# Reworking a nanobody against Killer protein

The target is Killer protein, possibly one domain of it.

Target sequence: MAIVSFKHKGLKLFYTTGSTKAIRPDHVKKLRVILTALTSATTPDMLRAPAFKMHPLKGELTGYYSIWVNGNWRVTFRFIGTDVELVDYQDYH

Starting nanobody, the first working design: DVQLQASGGGSVQAGGSLRLSCVASQNILTIYGMGWYRQVPGSQRERVALIVNFGTFYAGSVEGRFTISRDNAKNSIYLQMNNLKPEDSAVYYCRAFKDRSYWGQGTQVTVSS

Predicted starting complex, target first:
């Protein structure tokens, strides 16, 4: 499984360079764990860690999944074959 | 678009080594990640190794024997394959991620017992 694309530019910068300029400092550790899981997992079931609270989204984001970061913040993405795409990082307040 | 050219395949006896190379048509610093995949006839492509900013990732069957690396000056990644086994025989593909997936042409690796 691999991350093919991002919607969030700051998360992309974190993934590609390690820069945390657009990442909340208190999220860096959790986002690293989430991004590592999205990169290394061989099946969707490996993303069902309890701390991720992964669930499918509805409405305009039907087909997307949500992983809990902290508070109201989520990582959202969609599967494309055996990979993930359109990875976003957003506050659901 | 990213064009990828893979090379370095060939035939070796078990226990031997090969080094695969993949040259990208664009600056690899703008690419999210790159990797090596392999395919035997009748099977899906499987990920062998991936290199991203967080580090390198390997299939369990090749860990400790294969090493992925990159050379930014040459816009290239490499796969050093040591202690090769007959089950490593496959067509090896280079892959890049930049808002979509790009694939190189395959290079054949054949390991004789």
């Amino acid at each position: 499984m691999a991350i093919v694309s991002f919607k969030h530019k700051g998360l992309k910068l974190f993934y590609t360079t390690g820069s945390t300029k657009a990442i909340r400092p208190d999220h860096v550790k959790k986002l690293r764990v989430i991004l590592t899981a999205l990169t290394s997992a061989t099946t969707p079931d490996m993303l069902r860690a309890p701390a991720f609270k992964m669930h499918p989204l509805k409405g305009e984001l039907t087909g997307y999944y949500s992983i809990w970061v902290n508070g109201n913040w989520r990582v959202t993405f969609r599967f494309i074959g055996t990979d993930v795409e359109l990875v976003d990082y957003q506050d659901y307040h | 678009d990213v064009q990828l050219q893979a090379s370095g395949g060939g035939s070796v006896q078990a226990g031997g080594s090969l080094r695969l190379s993949c040259v990208a048509s664009q600056n690899i610093l703008t690419i999210y990640g790159m990797g090596w995949y392999r395919q035997v006839p009748g099977s899906q492509r499987e990920r062998v190794a991936l290199i991203v900013n967080f580090g390198t990732f390997y299939a369990g069957s090749v860990e400790g024997r294969f090493t992925i690396s990159r050379d930014n000056a040459k816009n290239s990644i490499y796969l050093q394959m040591n202690n090769l086994k007959p089950e490593d025989s496959a067509v090896y593909y280079c892959r890049a991620f930049k808002d979509r997936s790009y694939w190189g042409q395959g290079t054949q690796v054949t390991v004789s017992s």

Residues are numbered sequentially along each chain. Structures and outcomes alike are computed: each verdict comes from a structure prediction model's view of the interface, and no assay stands behind it.

## V52T

V52 sits in CDR2 of the binder, where it packs against target Y15. The mutation swaps a small greasy side chain for one of similar size that carries a hydroxyl.

Binding of the target by this binder after V52T is predicted to remain comparable, so the working design stays as it was. T52 makes only light contact with target Y15 and T39. The valine's packing was probably contributing little here, since most of it goes without a visible penalty.

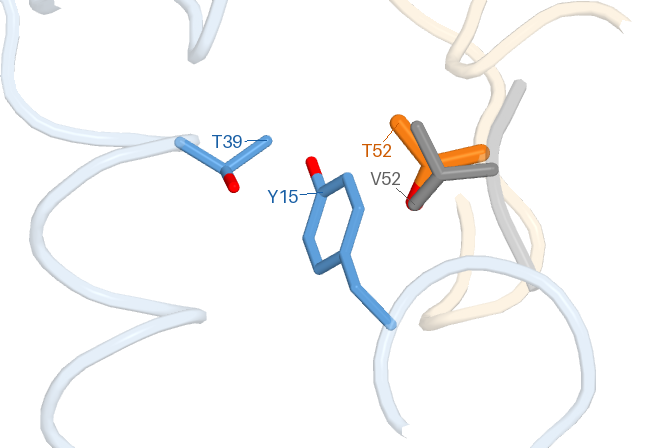
Close-up of V52T near target Y15 and T39, with the old side chain gray, the new one orange and the target's residues blue. These views use one predicted model apiece and draw its polar contacts as dashes; the discussion ignores those that don't recur across predictions.

## V52T, D99G and R100G

This mutant repeats V52T and adds two glycines in CDR3. In the working design, V52 packs on target Y15, D99 pairs backbone to backbone with target V4 through an H-bond, and R100 only grazes V4.

With V52T, D99G and R100G, the association of this binder with the target seems to hold in the model, and the working design is again unchanged. T52 touches Y15 and T39 lightly, G99 keeps the backbone H-bond with V4, and G100 gains one of its own to the same residue. Glycine still has a backbone to offer, which may be why losing two charged side chains costs so little. The three mutations are only seen together, so this is a verdict on the set.

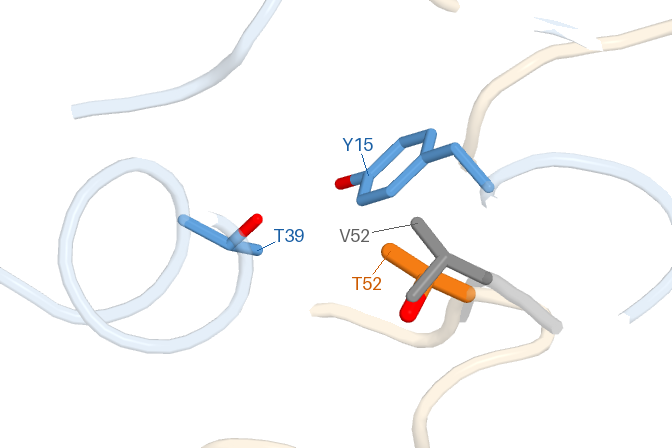
Close-up of V52T, from the mutant that also carries D99G and R100G, near target Y15 and T39.

## F97I

F97 is in CDR3 and packs on target A2 and V4. Isoleucine keeps the greasy character but is smaller and has no ring.

Predicted binding improves over the working design, and F97I is carried forward. I97 packs on V4 and no longer on A2. A compact, branched side chain may suit the similarly aliphatic V4 better than a flat ring does, though the shorter contact list does not itself explain the gain.

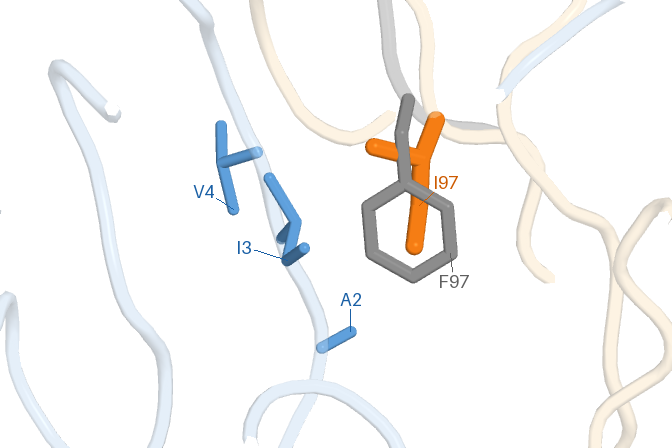
Close-up of F97I near target A2, I3 and V4.

## Y32K, N53I and R100K

Y32, in CDR1, packs on target V4, F6, K12 and T16. N53, in CDR2, packs on T16 and T17, while R100 in CDR3 grazes V4. The mutant puts lysine at 32 and 100 and isoleucine at 53.

For this variant, the modelled affinity is decreased relative to the working design, which is retained. The binder also settles in a different pose. K32 now packs on target V4 and I80 and forms a salt bridge with E85, but lies close to the like-charged R78. I53 lightly touches V4, and K100 lightly touches I80 and G81. Replacing an aromatic ring beside target K12 with another positive charge plausibly disfavors the original arrangement, but the three mutations cannot be separated.

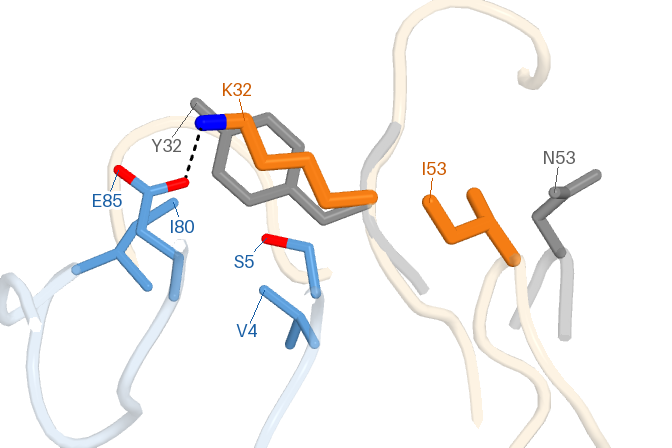
Close-up of Y32K and N53I near target V4, S5, I80 and E85, with the old binder laid onto the new pose.

## I97E

The mutation returns to CDR3, where I97 of the working design packs on target V4. Glutamate replaces that greasy side chain with a longer, negatively charged one.

Binding of the target by this binder after I97E is predicted to deteriorate sharply, and the mutation is dropped. The model no longer settles on a trustworthy arrangement, so there are no new contacts to interpret. The likely reason is that a charge is poorly matched to the aliphatic V4 that isoleucine was covering.

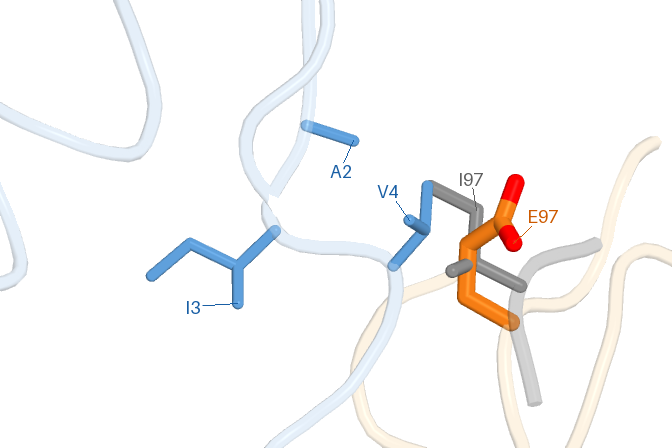
Close-up of I97E near target A2, I3 and V4.

## V52T on the F97I background

This is the same CDR2 mutation as before, now made in a binder that carries I97. Here V52 packs on both target Y15 and T39.

With V52T, the association of this binder with the target seems to improve by the model's reckoning, and the mutation joins the working design. T52 packs on Y15 but loses the contact with T39. The contacts do not explain the gain. The same swap was neutral beside F97, so its predicted value appears to depend on what surrounds it.

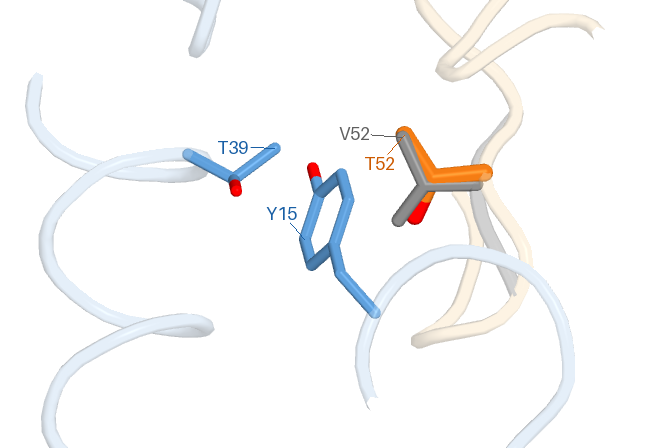
Close-up of V52T, made alongside I97, near target Y15 and T39.

## Y32F

Y32 in CDR1 packs on target V4, F6, K12, Y15 and T16. Phenylalanine keeps the ring and removes the hydroxyl.

Predicted binding deteriorates versus the working design, so Y32 stays. F32 still packs on V4, F6, K12 and T16, swapping Y15 for S5, and the N53 side chain gains an H-bond to the backbone of T16. Elsewhere, T52 loses its packing on Y15 and D99 loses its backbone H-bond with V4. Those losses in neighboring loops may account for the result better than anything at the ring itself.

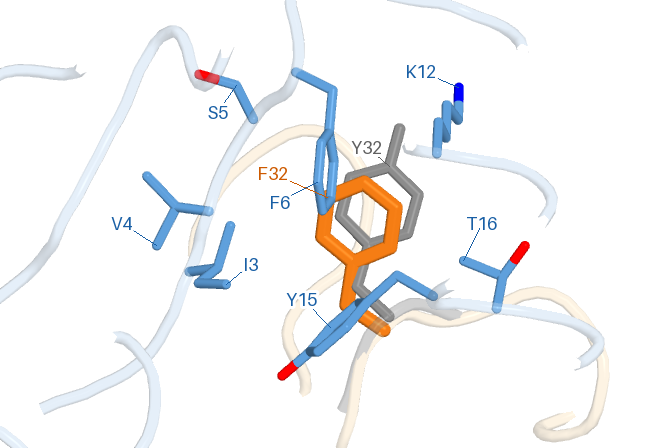
Close-up of Y32F near target V4, F6, K12, Y15 and T16.

## Y32F, N53Y and K98S

Y32F returns with two companions. Y32 packs on target V4, F6, K12, Y15 and T16; N53 in CDR2 packs on T16 and T17; K98 in CDR3 only brushes V4.

For this variant, the predicted affinity is increased relative to the working design, and all three mutations are kept. F32 holds all five of the tyrosine's contacts. Y53 packs on T16, T17 and G18, and its side chain H-bonds to the backbone of T17. S98 brushes V4 much as K98 did, while D99's backbone H-bond with V4 is lost. The larger side chain at 53 covers more of the target and is a reasonable candidate for the gain, but no mutant here tests it alone.

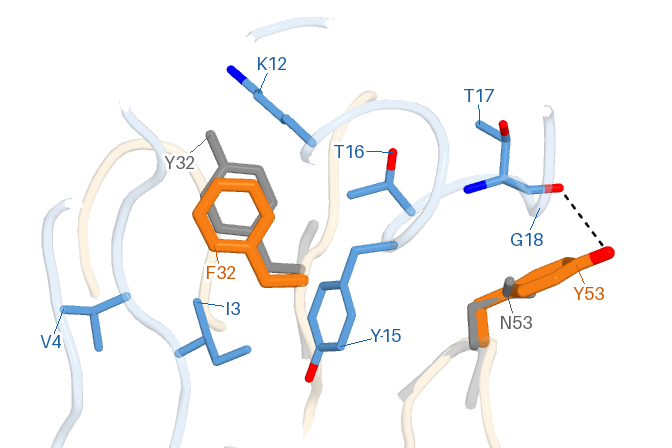
Close-up of Y32F and N53Y near target V4, K12, Y15, T16, T17 and G18.

## F57L

F57, at the far end of CDR2, packs on target T36, T39 and S40. Leucine is still greasy but has no ring.

Binding of the target by this binder after F57L is predicted to remain comparable, and F57 is retained. L57 keeps T39 and S40 but loses T36. Around it, the side chain of Y37 gains an H-bond to the backbone of target M1, and R47 packs on M1 and S40. These additions may offset the smaller side chain.

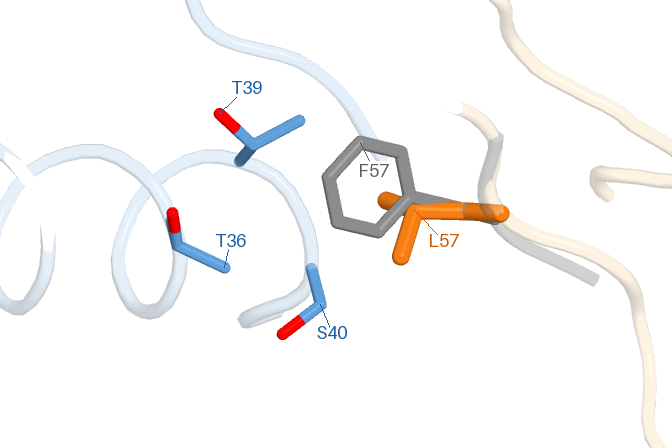
Close-up of F57L near target T36, T39 and S40.

## L29G

L29 lies in CDR1 and has no steady contact with the target. Glycine removes its side chain altogether.

With L29G, the association of this binder with the target seems to hold in the prediction, and the working design does not change. G29 makes no steady contact either. A side chain that was not touching the target probably had little to lose there.

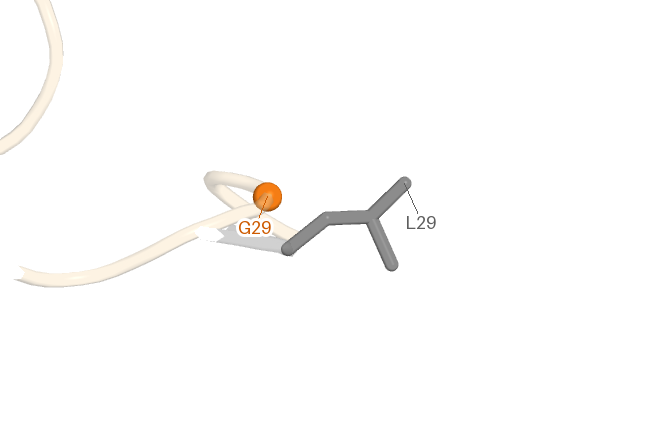
Close-up of L29G, where no target residue is close enough to be drawn.

## F54I

F54 in CDR2 packs on target F14, Y15, R32 and L35. Isoleucine is greasy too, but smaller and not aromatic.

Predicted binding deteriorates versus the working design, and F54 stays. I54 packs on Y15, L35 and T36, leaving F14 and R32 uncovered. The smaller side chain probably cannot span the surface that the ring covers.

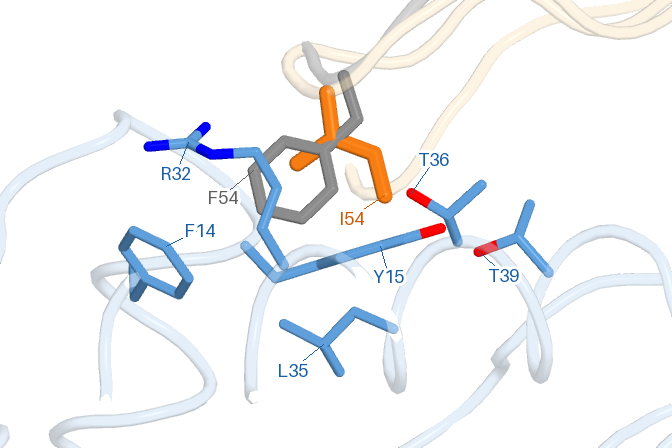
Close-up of F54I near target F14, Y15, R32, L35 and T36.

## Y53W, F54Y and D99E

Three contact residues change at once. Y53 packs on target T16, T17 and G18 and H-bonds through its side chain to the backbone of T17. F54 packs on F14, Y15, R32 and L35. D99, in CDR3, forms a salt bridge with K12 in the working design.

For this variant, the computed affinity is greatly decreased relative to the working design, and none of the mutations is kept. The model offers no dependable pose, so the fate of each contact is unknown. D99E preserves the negative charge, whereas F54Y adds a hydroxyl to a ring packed partly against greasy residues. That makes F54Y a suspect, not a proven cause.

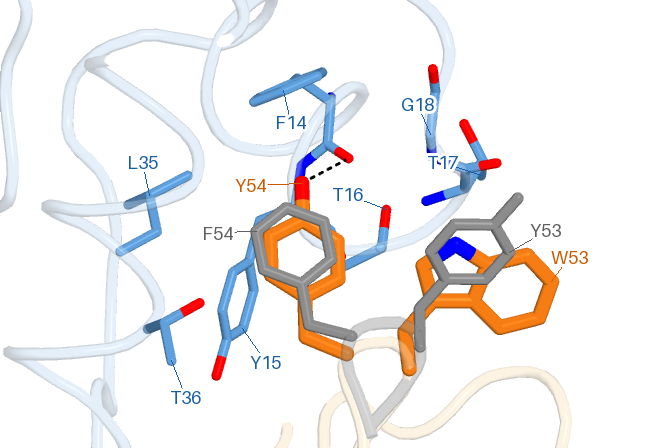
Close-up of Y53W and F54Y near target F14, Y15, T16, T17, G18 and L35.

## F32Y

This mutation restores the original CDR1 tyrosine while leaving Y53 and S98 in place. F32 packs on target V4, F6, K12, Y15 and T16.

Binding of the target by this binder after F32Y is predicted to remain comparable, and F32 is retained. Y32 packs on the same five residues. The shared ring seems to matter more than the hydroxyl in this setting, even though Y32F alone looked unfavorable earlier.

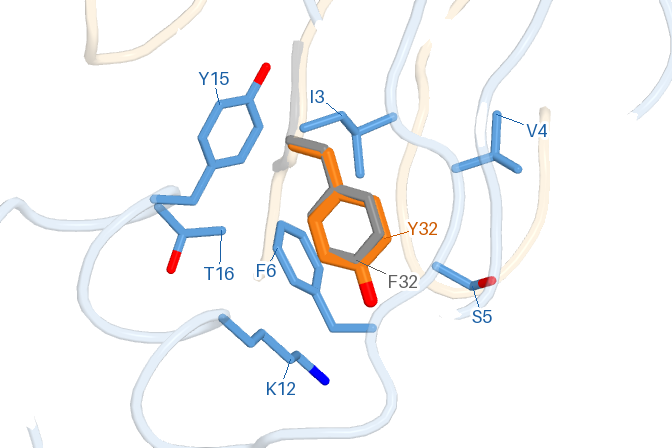
Close-up of F32Y near target V4, F6, K12, Y15 and T16.

## F54S

F54 is tested again, this time with a small polar side chain replacing the ring that packs on target F14, Y15, R32 and L35.

With F54S, the association of this binder with the target seems to deteriorate severely in the model, and F54 remains. No reliable pose emerges from which to read contacts. Serine is probably too small and too polar to replace the lost aromatic packing.

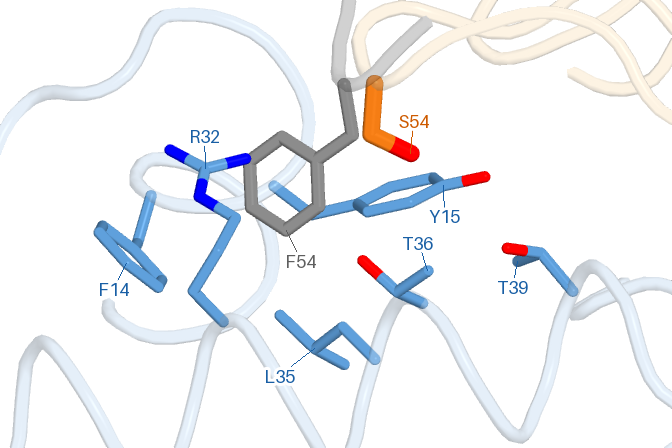
Close-up of F54S near target F14, Y15, R32 and L35.

## S98L

S98 in CDR3 only brushes target V4. Leucine makes this position larger and greasy.

Predicted binding deteriorates versus the working design, so S98 stays. L98 touches V4 just as lightly, while F32 loses its packing on Y15. The added bulk may disturb its surroundings without earning a contact of its own, though the contacts explain this only in part.

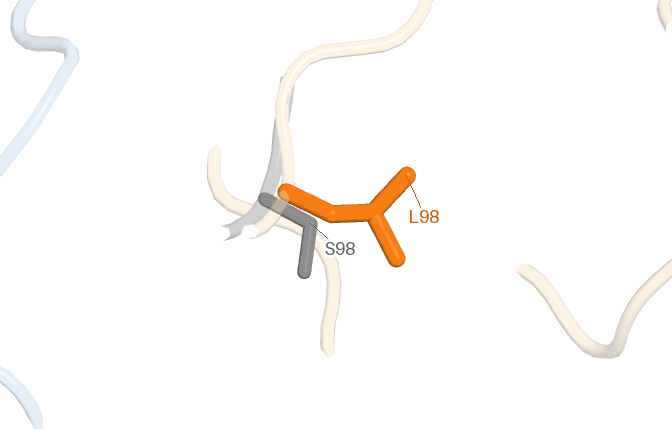
Close-up of S98L, where no target residue is close enough to be drawn.

## Y53M

Y53 in CDR2 packs on target T16, T17 and G18, with its side chain H-bonded to the backbone of T17. Methionine is long and greasy but has neither ring nor hydroxyl.

For this variant, the predicted affinity is matched to the working design, which keeps Y53. M53 packs on T16 and T17, giving up G18 and the H-bond. A sizeable greasy side chain seems sufficient here, with the ring and the H-bond both dispensable.

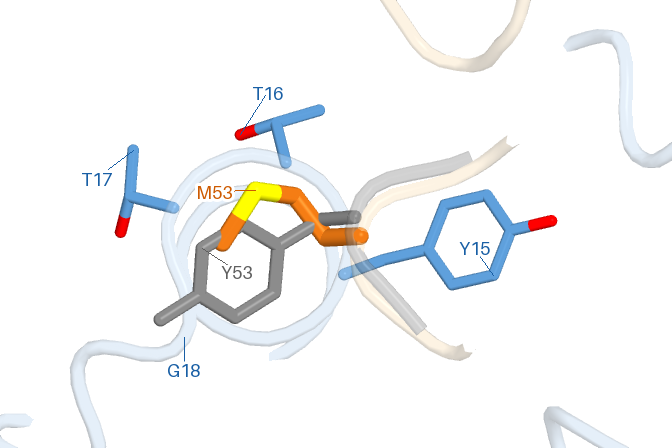
Close-up of Y53M near target Y15, T16, T17 and G18.

## I31M, Y53W and F54L

I31 in CDR1 lightly touches target T16. Y53 packs on T16, T17 and G18 and H-bonds to the backbone of T17, while F54 packs on F14, Y15, R32 and L35.

Binding of the target by this binder after I31M, Y53W and F54L is predicted to deteriorate markedly, and the working design stands. M31 has no steady contact. W53 reproduces all of Y53's contacts, including the H-bond, and R47 gains a side-chain H-bond to the backbone of S40. L54, however, packs only on Y15 and L35. The lost aromatic coverage at 54 is the likeliest weakness, but the mutations were not separated.

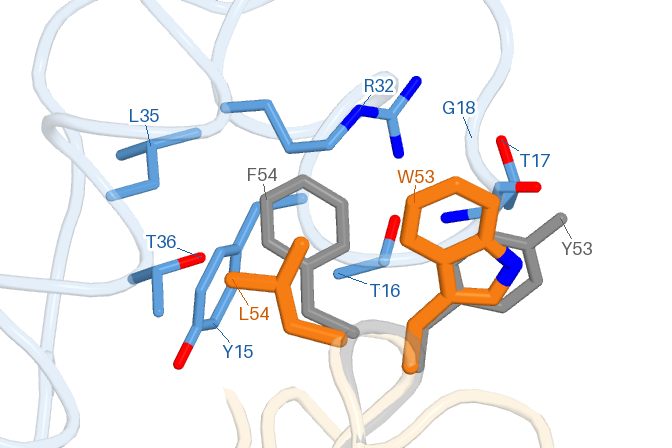
Close-up of Y53W and F54L near target Y15, T16, T17, G18, R32 and L35.

## The resulting design

The best design overall carries Y32F, V52T, N53Y, F97I and K98S. Its predicted binding is far better than that of the starting nanobody, and the model is confident in its interface.

Final design: DVQLQASGGGSVQAGGSLRLSCVASQNILTIFGMGWYRQVPGSQRERVALITYFGTFYAGSVEGRFTISRDNAKNSIYLQMNNLKPEDSAVYYCRAISDRSYWGQGTQVTVSS

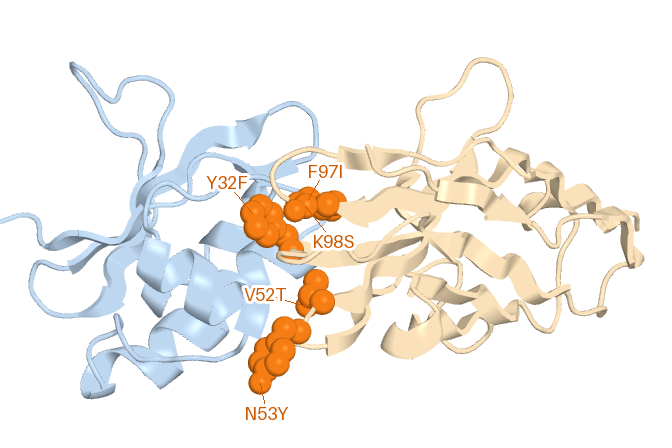
The whole final complex, with the target pale blue, the binder pale orange and the side chains that differ from the start shown as orange spheres.

## What this target wants from a binder

The predictions favor a mostly greasy, partly aromatic surface, centered on F54. This position wants phenylalanine, packed on target F14, Y15, R32 and L35. Isoleucine weakens the prediction and serine ruins it; tyrosine and leucine appear only in mutants that fail badly alongside other changes, so their own effects remain open.

Position 32 favors an aromatic ring over target V4, F6, K12, Y15 and T16. Phenylalanine and tyrosine are equivalent in the later design, although the change to phenylalanine hurt in an earlier one. Lysine there belongs to a mutant that shifts its pose, which is a reason for caution and not a clean verdict.

Position 97 favors a compact aliphatic side chain against V4: isoleucine is preferred to phenylalanine, and glutamate should be avoided. Position 53 accepts tyrosine or methionine over T16 and T17, so bulk appears to matter more than a particular H-bond. Position 57 tolerates phenylalanine or leucine near T39 and S40.

At position 52, threonine is neutral or helpful depending on the background. Position 98 is better left small than filled with leucine, and position 29 seems free to vary.

Polar contacts complete the modelled interface: R47 H-bonds through its side chain to the backbone of M1 and T39, R95 forms a salt bridge with D83, and D99 forms one with K12. R47 and R95 were never mutated, and D99 changed only in company, so keeping all three is sensible, but their individual worth is untested.